# Mutating a minibinder against a DUF47 family protein

The target is a DUF47 family protein from Nitrososphaerota.

Target sequence: MKKYIIGATDVKIITLGLSIYREALLETARRFLSGYNVSHELKEAIHREVQALEELLSKMSPDSEFVLTSPDKETRSILMSGCRVFSEVFELVKSRLSEKVEKLDSKEIDYLEKRLKDLLESPVLLEA

Starting binder: IDPSLPPAEQLEQFRALARAIIRALPPDVVDAAIDFLEVLRSKPGDESARALRRVIEAWRRRR

Backbone model:
């Protein structure tokens, strides 16, 4: 049994990414899954992904650390998706800050960059 | 989404569409995300959870 502690900043990275990913998956489904030419297998696969994401997200709070106990391959894949979506949002954040009065200073941006890099390179998320 | 592809490839196309939607997030949603991230230095409580809900609410109003 292996336990991994996901620190508070890392939990915020993951929860923002997963929350946005969930909404994006649902919006994509609304746009593309109403047609009769969409296979049952695709609909089921998307449903399973959203459910697994929701289950994981329901266990996390952006106000606290999160403990992973022996995460399976599906859980690691979902966490990686959260980090990758956060990376996309973070590029928008950085671009937005250059267009208006900055609320996050350069030290906070650097810290988030470091945490994101460490998460994406983490053995927990990369190992099957 | 190309229905002639195997289901796994169709799922990847679906995910790519979702990522494209994310890249086009409206500025007010991005501003809410900035507010959520700024709470990094806030004391414990439910402030981050509330800020995260505001991100999602901002997006849902834009559909």
């Amino acid at each position: 049994m292996k336990k991994y502690i996901i620190g508070a900043t890392d939990v915020k990275i993951i929860t923002l990414g997963l929350s946005i990913y969930r909404e994006a998956l649902l919006e994509t489904a609304r746009r593309f899954l109403s047609g009769y030419n969409v296979s049952h297998e695709l609909k089921e696969a998307i449903h399973r992904e959203v459910q697994a994401l929701e289950e994981l997200l329901s266990k996390m709070s952006p106000d606290s650390e999160f403990v992973l106990t022996s995460p399976d391959k599906e859980t690691r894949s979902i966490l990686m998706s959260g980090c990758r979506v956060f990376s996309e949002v973070f590029e928008l954040v950085k671009s937005r800050l250059s267009e208006k009065v900055e609320k996050l200073d350069s030290k906070e941006i650097d810290y988030l960059e470091k945490r994101l890099k460490d998460l994406l390179e983490s053995p927990v998320l990369l190992e099957a | 989404i190309d229905p002639s592809l195997p289901p796994a490839e169709q799922l990847e196309q679906f995910r790519a569409l979702a990522r494209a939607i994310i890249r086009a997030l409206p500025p007010d949603v991005v501003d809410a995300a900035i507010d959520f991230l700024e709470v990094l230095r806030s004391k414990p409580g439910d402030e981050s959870a509330r800020a995260l809900r505001r991100v999602i609410e901002a997006w849902r109003r834009r559909r």

Every structure and outcome here comes from a model's prediction, not from an experiment.

## Leu11Val, Leu25Ile and Glu38Pro

The thing to know about these binder mutations is that together they weaken the predicted interaction. Val11 keeps the target's Leu42 but loses Ala45, Ile25 loses the target's Ile20, and Pro38 gives up the target's Lys103 and Leu104. Proline may also distort the binder's second helix, though no single mutation can be blamed. The starting design remains the current lead.

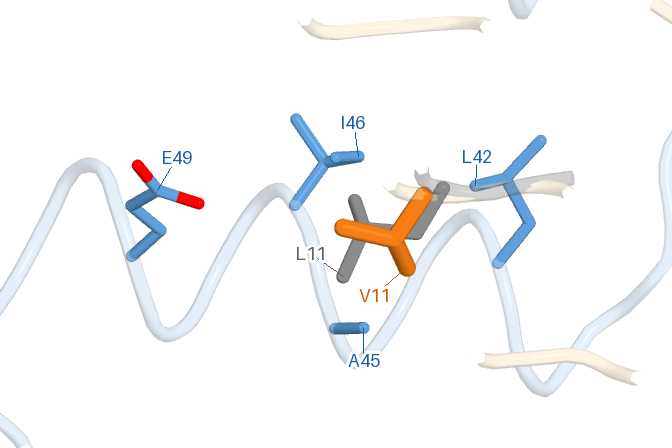
Leu11Val, with the old side chain gray, the new one orange, and target Leu42, Ala45, Ile46 and Glu49 blue. The close-ups each come from a single predicted structure, whose polar contacts are dashed; the description keeps to bonds found in a majority of the models.

## Phe14Leu, Arg23Glu and Asp35Pro

With this trio, modelled binding weakens. Leu14 trades the target's Leu25 and Ala29 for Leu42. Glu23 turns a salt bridge with target Glu88 into a meeting of negative charges, while Pro35 removes a bridge to target Lys103. Repulsion and a proline within a helix are both plausible costs.

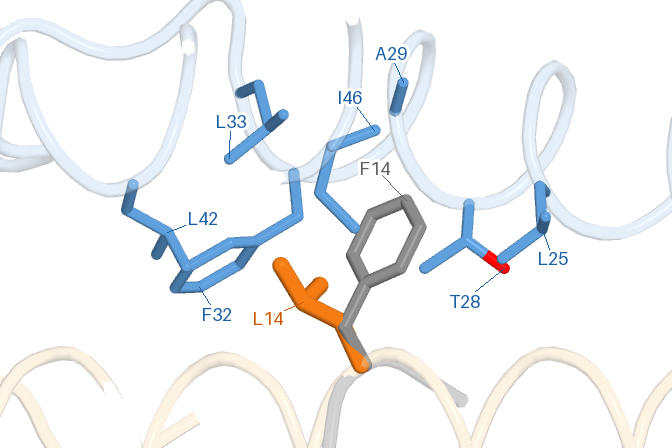
Phe14Leu among target Leu25, Thr28, Ala29, Leu33, Leu42 and Ile46.

## Ser48Val

Against the current lead, the Ser48Val variant wins on predicted affinity. In the binder's third helix, serine touches target Pro62 and hydrogen bonds to Asp63. Valine gives up those bonds and rests against the target's Lys12 and Pro62, suggesting that nonpolar packing is worth more here. Val48 is carried forward.

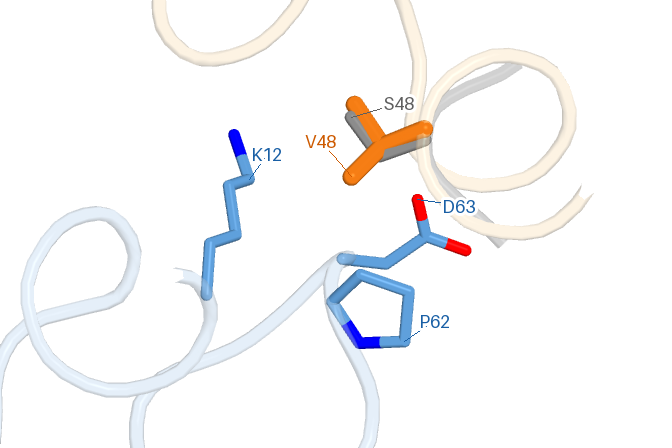
Ser48Val beside target Lys12, Pro62 and Asp63.

## Ile21Asn, Lys43Glu and Ile56Trp

If these mutations go ahead, the current lead is expected to be the better binder by far. Beforehand, Ile21 lies against target Glu27, Thr28 and Arg31, Ile56 meets target Ser19, Ile20 and Glu23, and Lys43 grazes target Lys12. The variant cannot be placed reliably on the target, so lost packing or crowding by tryptophan are only guesses.

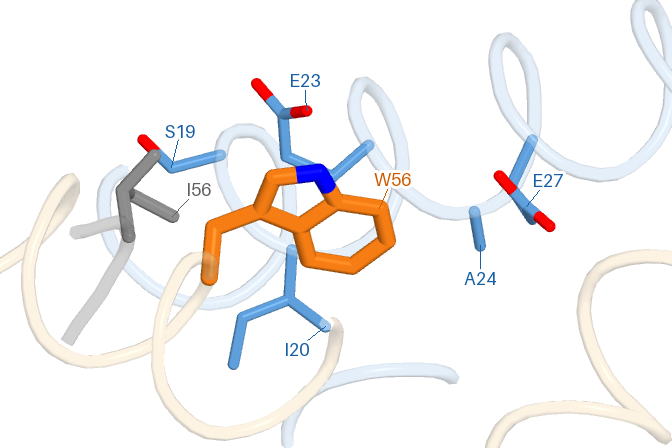
Ile56Trp with target Ser19, Ile20 and Glu23.

## Val30Phe

Val30Phe goes down as a large regression in predicted binding. Valine, in the binder's second helix, nestles against target Leu92, Val93 and Arg96. Phenylalanine adds target Val89, but the binder's Asp31 and Ile34 lose their salt bridge and packing with Arg96. The ring probably displaces its neighbors.

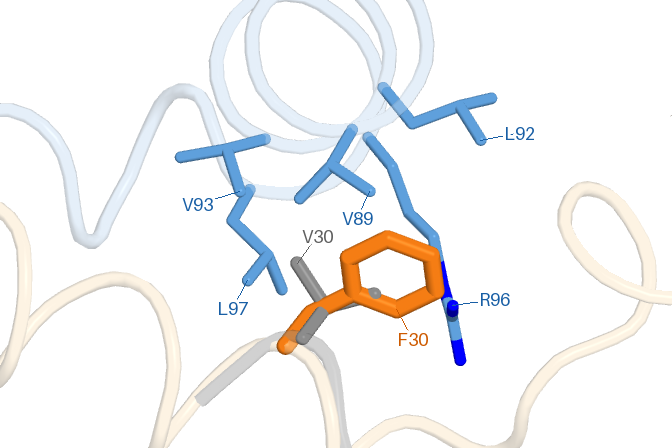
Val30Phe against target Val89, Leu92, Val93 and Arg96.

## Arg15Tyr, Ile22Tyr and Arg23Lys

This first-helix combination is worth a look, because it impairs computed binding. Tyr15 gains packing but swaps a salt bridge with target Glu49 for a hydrogen bond. Tyr22 trades target Ile20 for Glu88, to which Lys23 makes no salt bridge. The binder's Ala18 also leaves target Ala24 and Leu25, so the tyrosines may be shifting the helix.

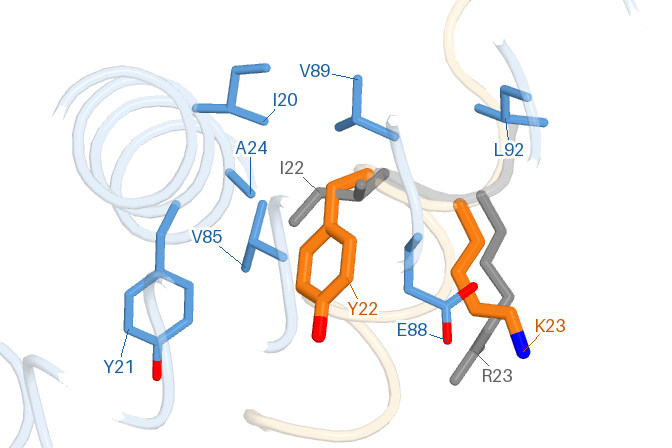
Ile22Tyr and Arg23Lys near target Ile20, Tyr21, Ala24, Val85 and Glu88.

## Leu11Met

The thing to know about Leu11Met is that it leaves the predicted interaction about the same. Methionine keeps the target's Leu42 and Ala45 and extends to Ile46 and Glu49. The extra reach brings no clear benefit, so leucine stays.

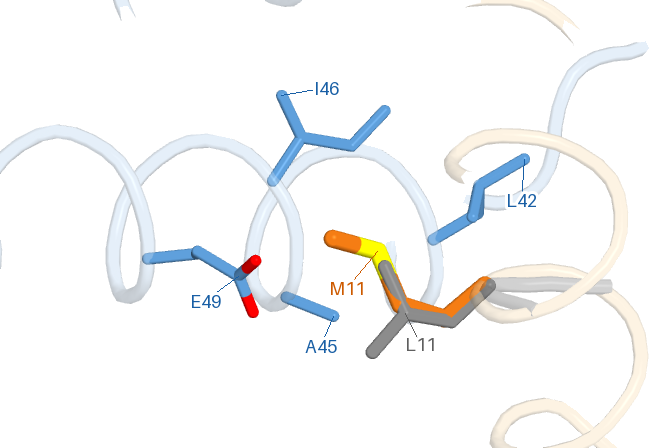
Leu11Met beside target Leu42, Ala45, Ile46 and Glu49.

## Ala33Val, Glu38Arg and Arg60Asn

With these three, predicted binding holds steady. Val33 sits more snugly than alanine on target Val89 and Val93, and Arg38 keeps target Leu104. Asn60 removes a positive charge near target Arg22 but sacrifices the salt bridge to Glu23. Gains and losses may cancel, and none is kept.

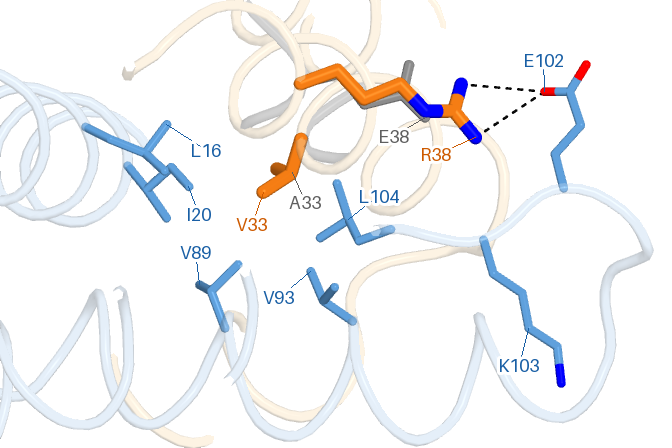
Glu38Arg and Ala33Val with target Val89, Val93 and Leu104.

## Arg41Asn

Against the current lead, Arg41Asn ties on modelled affinity. This second-helix position exchanges a salt bridge with target Glu108 for a hydrogen bond to Thr9, while still touching target Tyr111. It looks like an even trade, and arginine stays.

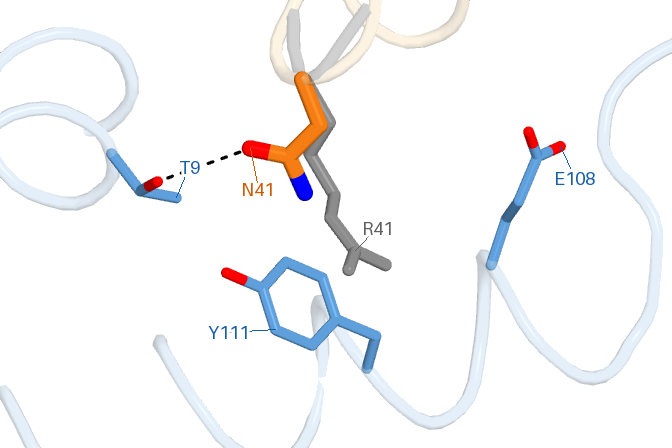
Arg41Asn near target Thr9, Glu108 and Tyr111.

## Leu17Met

If Leu17Met goes ahead, the current lead is expected to be matched as a binder. Both hydrophobic side chains reach from the first helix to target Thr28 and Phe32, apparently doing the same job. Leucine is retained.

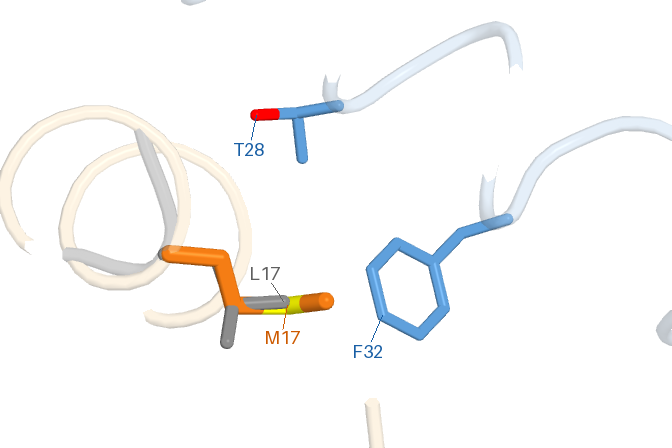
Leu17Met against target Thr28 and Phe32.

## Ile1Val

Ile1Val goes down as an improvement in predicted binding. At the binder's N-terminus, isoleucine leans on target Leu42, which the shorter valine only brushes. Elsewhere, the binder's Arg63 loses salt bridges to target Glu23 and Glu27. These contacts don't explain the gain, but Val1 joins Val48 in the current lead.

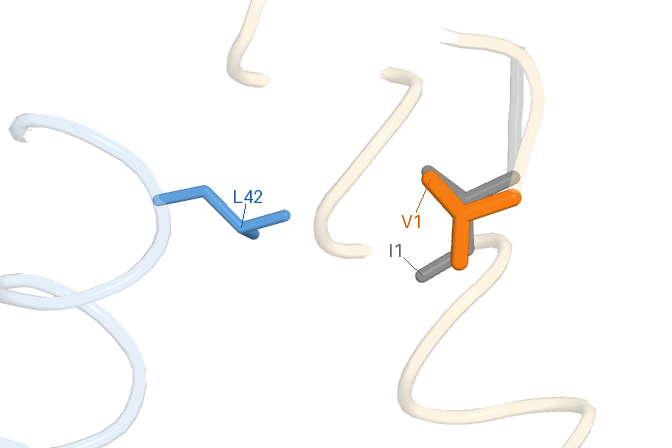
Ile1Val beside target Leu42.

## Leu37Glu, Asp46Thr and Leu52Phe

This set is worth a look, because it severely impairs predicted binding. Leu37 occupies a hydrophobic patch formed by target Phe86, Phe90, Val93, Leu104 and Leu112, of which glutamate keeps only Phe90. Thr46 still skims target Asp63, and Phe52 still meets target Leu16, although the binder's Val55 loses that partner. A charge in the oily patch is the likeliest cause, but it is not tested alone.

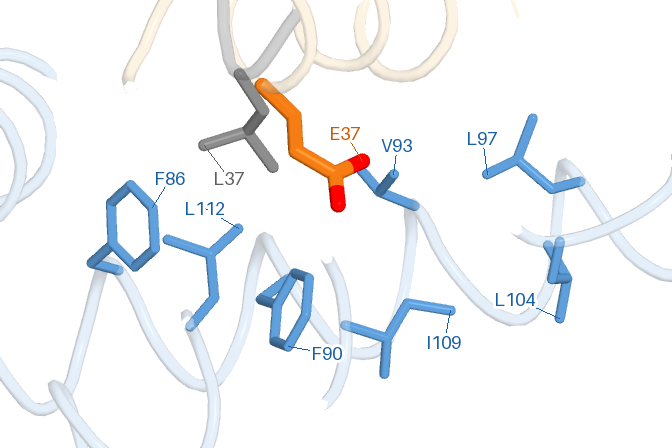
Leu37Glu among target Phe86, Phe90, Val93, Leu104 and Leu112.

## Leu17Thr

The thing to know about Leu17Thr is that it leaves computed binding essentially alone. Threonine is smaller and more polar, yet keeps target Thr28 and Phe32, suggesting that leucine's bulk is optional. The current lead is unchanged.

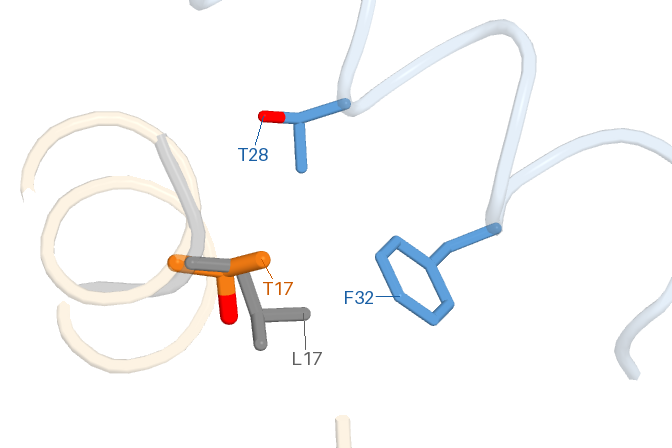
Leu17Thr against target Thr28 and Phe32.

## Phe14Arg, Arg19His and Val55Leu

With these mutations, modelled binding holds steady. Arg14 keeps target Ile46 but loses Leu25, Thr28, Ala29 and Leu33. His19 replaces a salt bridge to target Glu88 with a hydrogen bond and adds target Tyr21 and Arg84, while Leu55 loses target Leu16. The binder's Arg63 regains its bridges to target Glu23 and Glu27, which may help offset the lost packing. The set is not adopted.

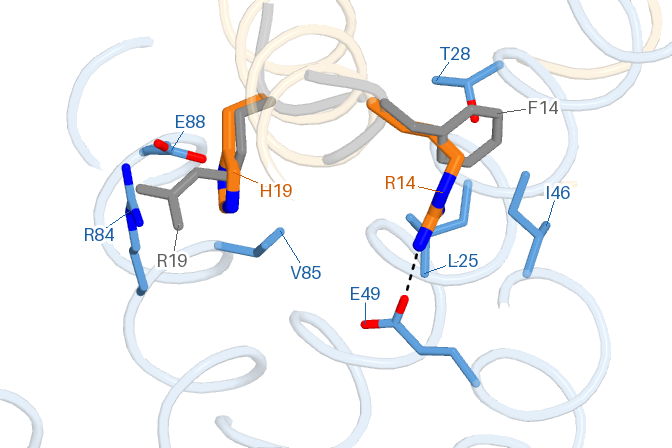
Phe14Arg and Arg19His with target Leu25, Thr28, Ile46, Arg84 and Glu88.

## Leu40Met, Trp59Phe and Arg62Gly

Against the current lead, this variant wins on predicted affinity. Met40 still touches target Lys12, but loses the backbone hydrogen bond to it and the contact with Thr9. Phe59 keeps target Glu23 and Ala24 and swaps Ile20 for Glu27. Position 62 has no lasting target contact either way. The smaller ring may fit better, but the contacts single out no cause. All three are carried forward.

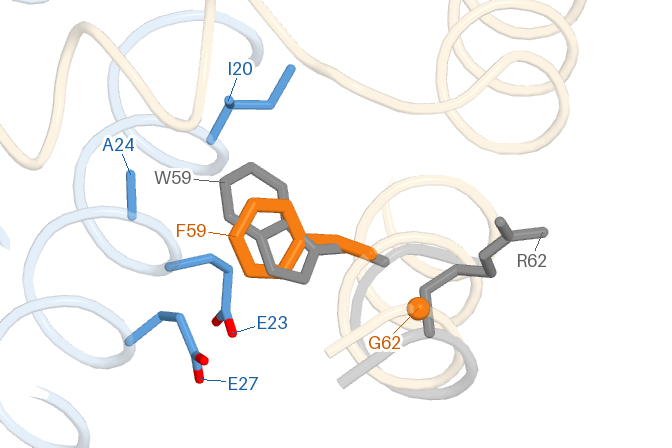
Trp59Phe and Arg62Gly with target Ile20, Glu23, Ala24 and Glu27.

## Arg63Leu

If Arg63Leu goes ahead, it should match the current lead in predicted binding. Either side chain at the binder's C-terminus rests on target Glu27. Arginine makes no salt bridge in this lead, which may be why its charge is dispensable. It stays nonetheless.

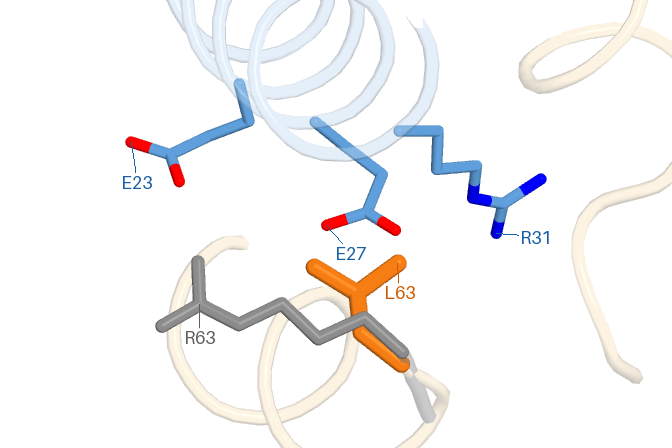
Arg63Leu near target Glu23, Glu27 and Arg31.

## Leu17His

Leu17His registers as no real change in predicted binding. Leucine now touches target Thr28, whereas histidine touches target Phe32. One contact seems as good as the other, and the current lead stands.

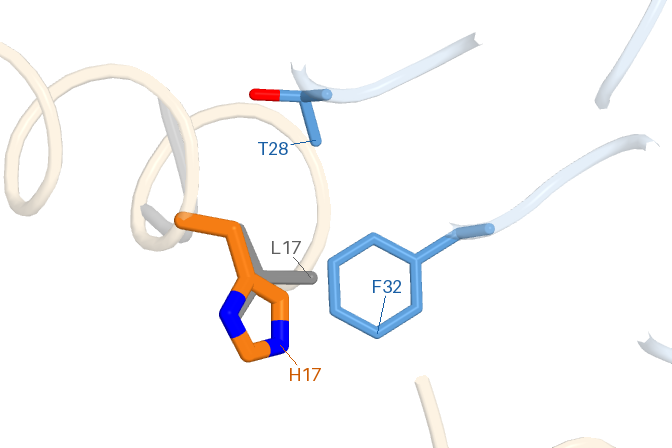
Leu17His beside target Thr28 and Phe32.

## Leu11Met on the updated lead

Leu11Met is worth another look, because it again doesn't move modelled binding. Methionine adds target Ile46 and Glu49 to Leu42 and Ala45, but the cost of ordering a flexible side chain may absorb any gain. Leucine stays.

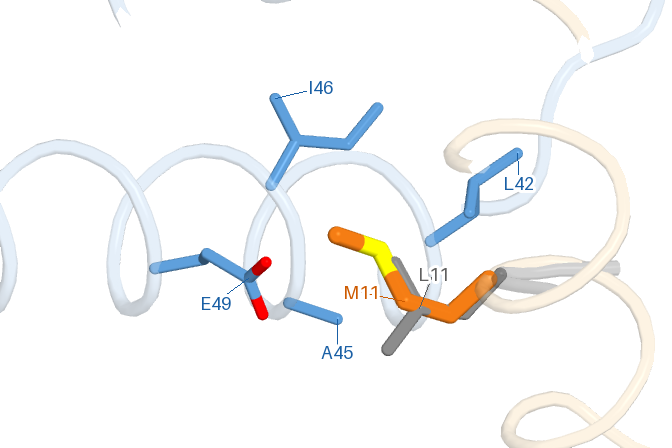
Leu11Met among target Leu42, Ala45, Ile46 and Glu49.

## What this target wants from a binder

The best design carries Ile1Val, Leu40Met, Ser48Val, Trp59Phe and Arg62Gly. It is predicted to bind far better than the start, with a confidently modelled interface.

Final binder: VDPSLPPAEQLEQFRALARAIIRALPPDVVDAAIDFLEVMRSKPGDEVARALRRVIEAFRRGR

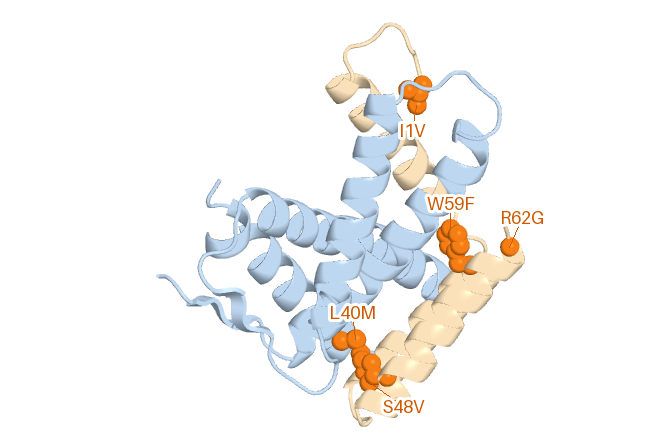
The final complex, with the target pale blue, the binder pale orange and the mutated side chains as orange spheres.

The predictions favor hydrophobic packing from all three binder helices. In the first, Leu11, Phe14, Ala18, Ile21 and Ile22 cover the target around Ala24, Leu25, Thr28 and Leu42. In the second, Val30, Ile34 and Leu37 gather around target Val93, with a compact side chain favored at 30 and probably a nonpolar one at 37. In the third, valine beats serine at 48, while Leu52, Val55, Ile56 and Phe59 follow the target helix from Leu16 to Glu27.

Charged binder residues complement that packing: Arg15, Arg23 and Arg60 pair with target Glu49, Glu88 and Glu23, respectively, and Asp31 pairs with target Arg96 and Lys100. Binder position 17 tolerates varied chemistry, 41 and 63 can do without arginine, and even Phe14 is replaceable in one combination.

The predictions argue most directly against a bulky ring at binder position 30. Combined mutations also caution against prolines in the second helix, a charge at 37, losing Arg23's salt bridge, and large aromatics at 22 or 56. Extra contacts alone do not ensure better predicted binding.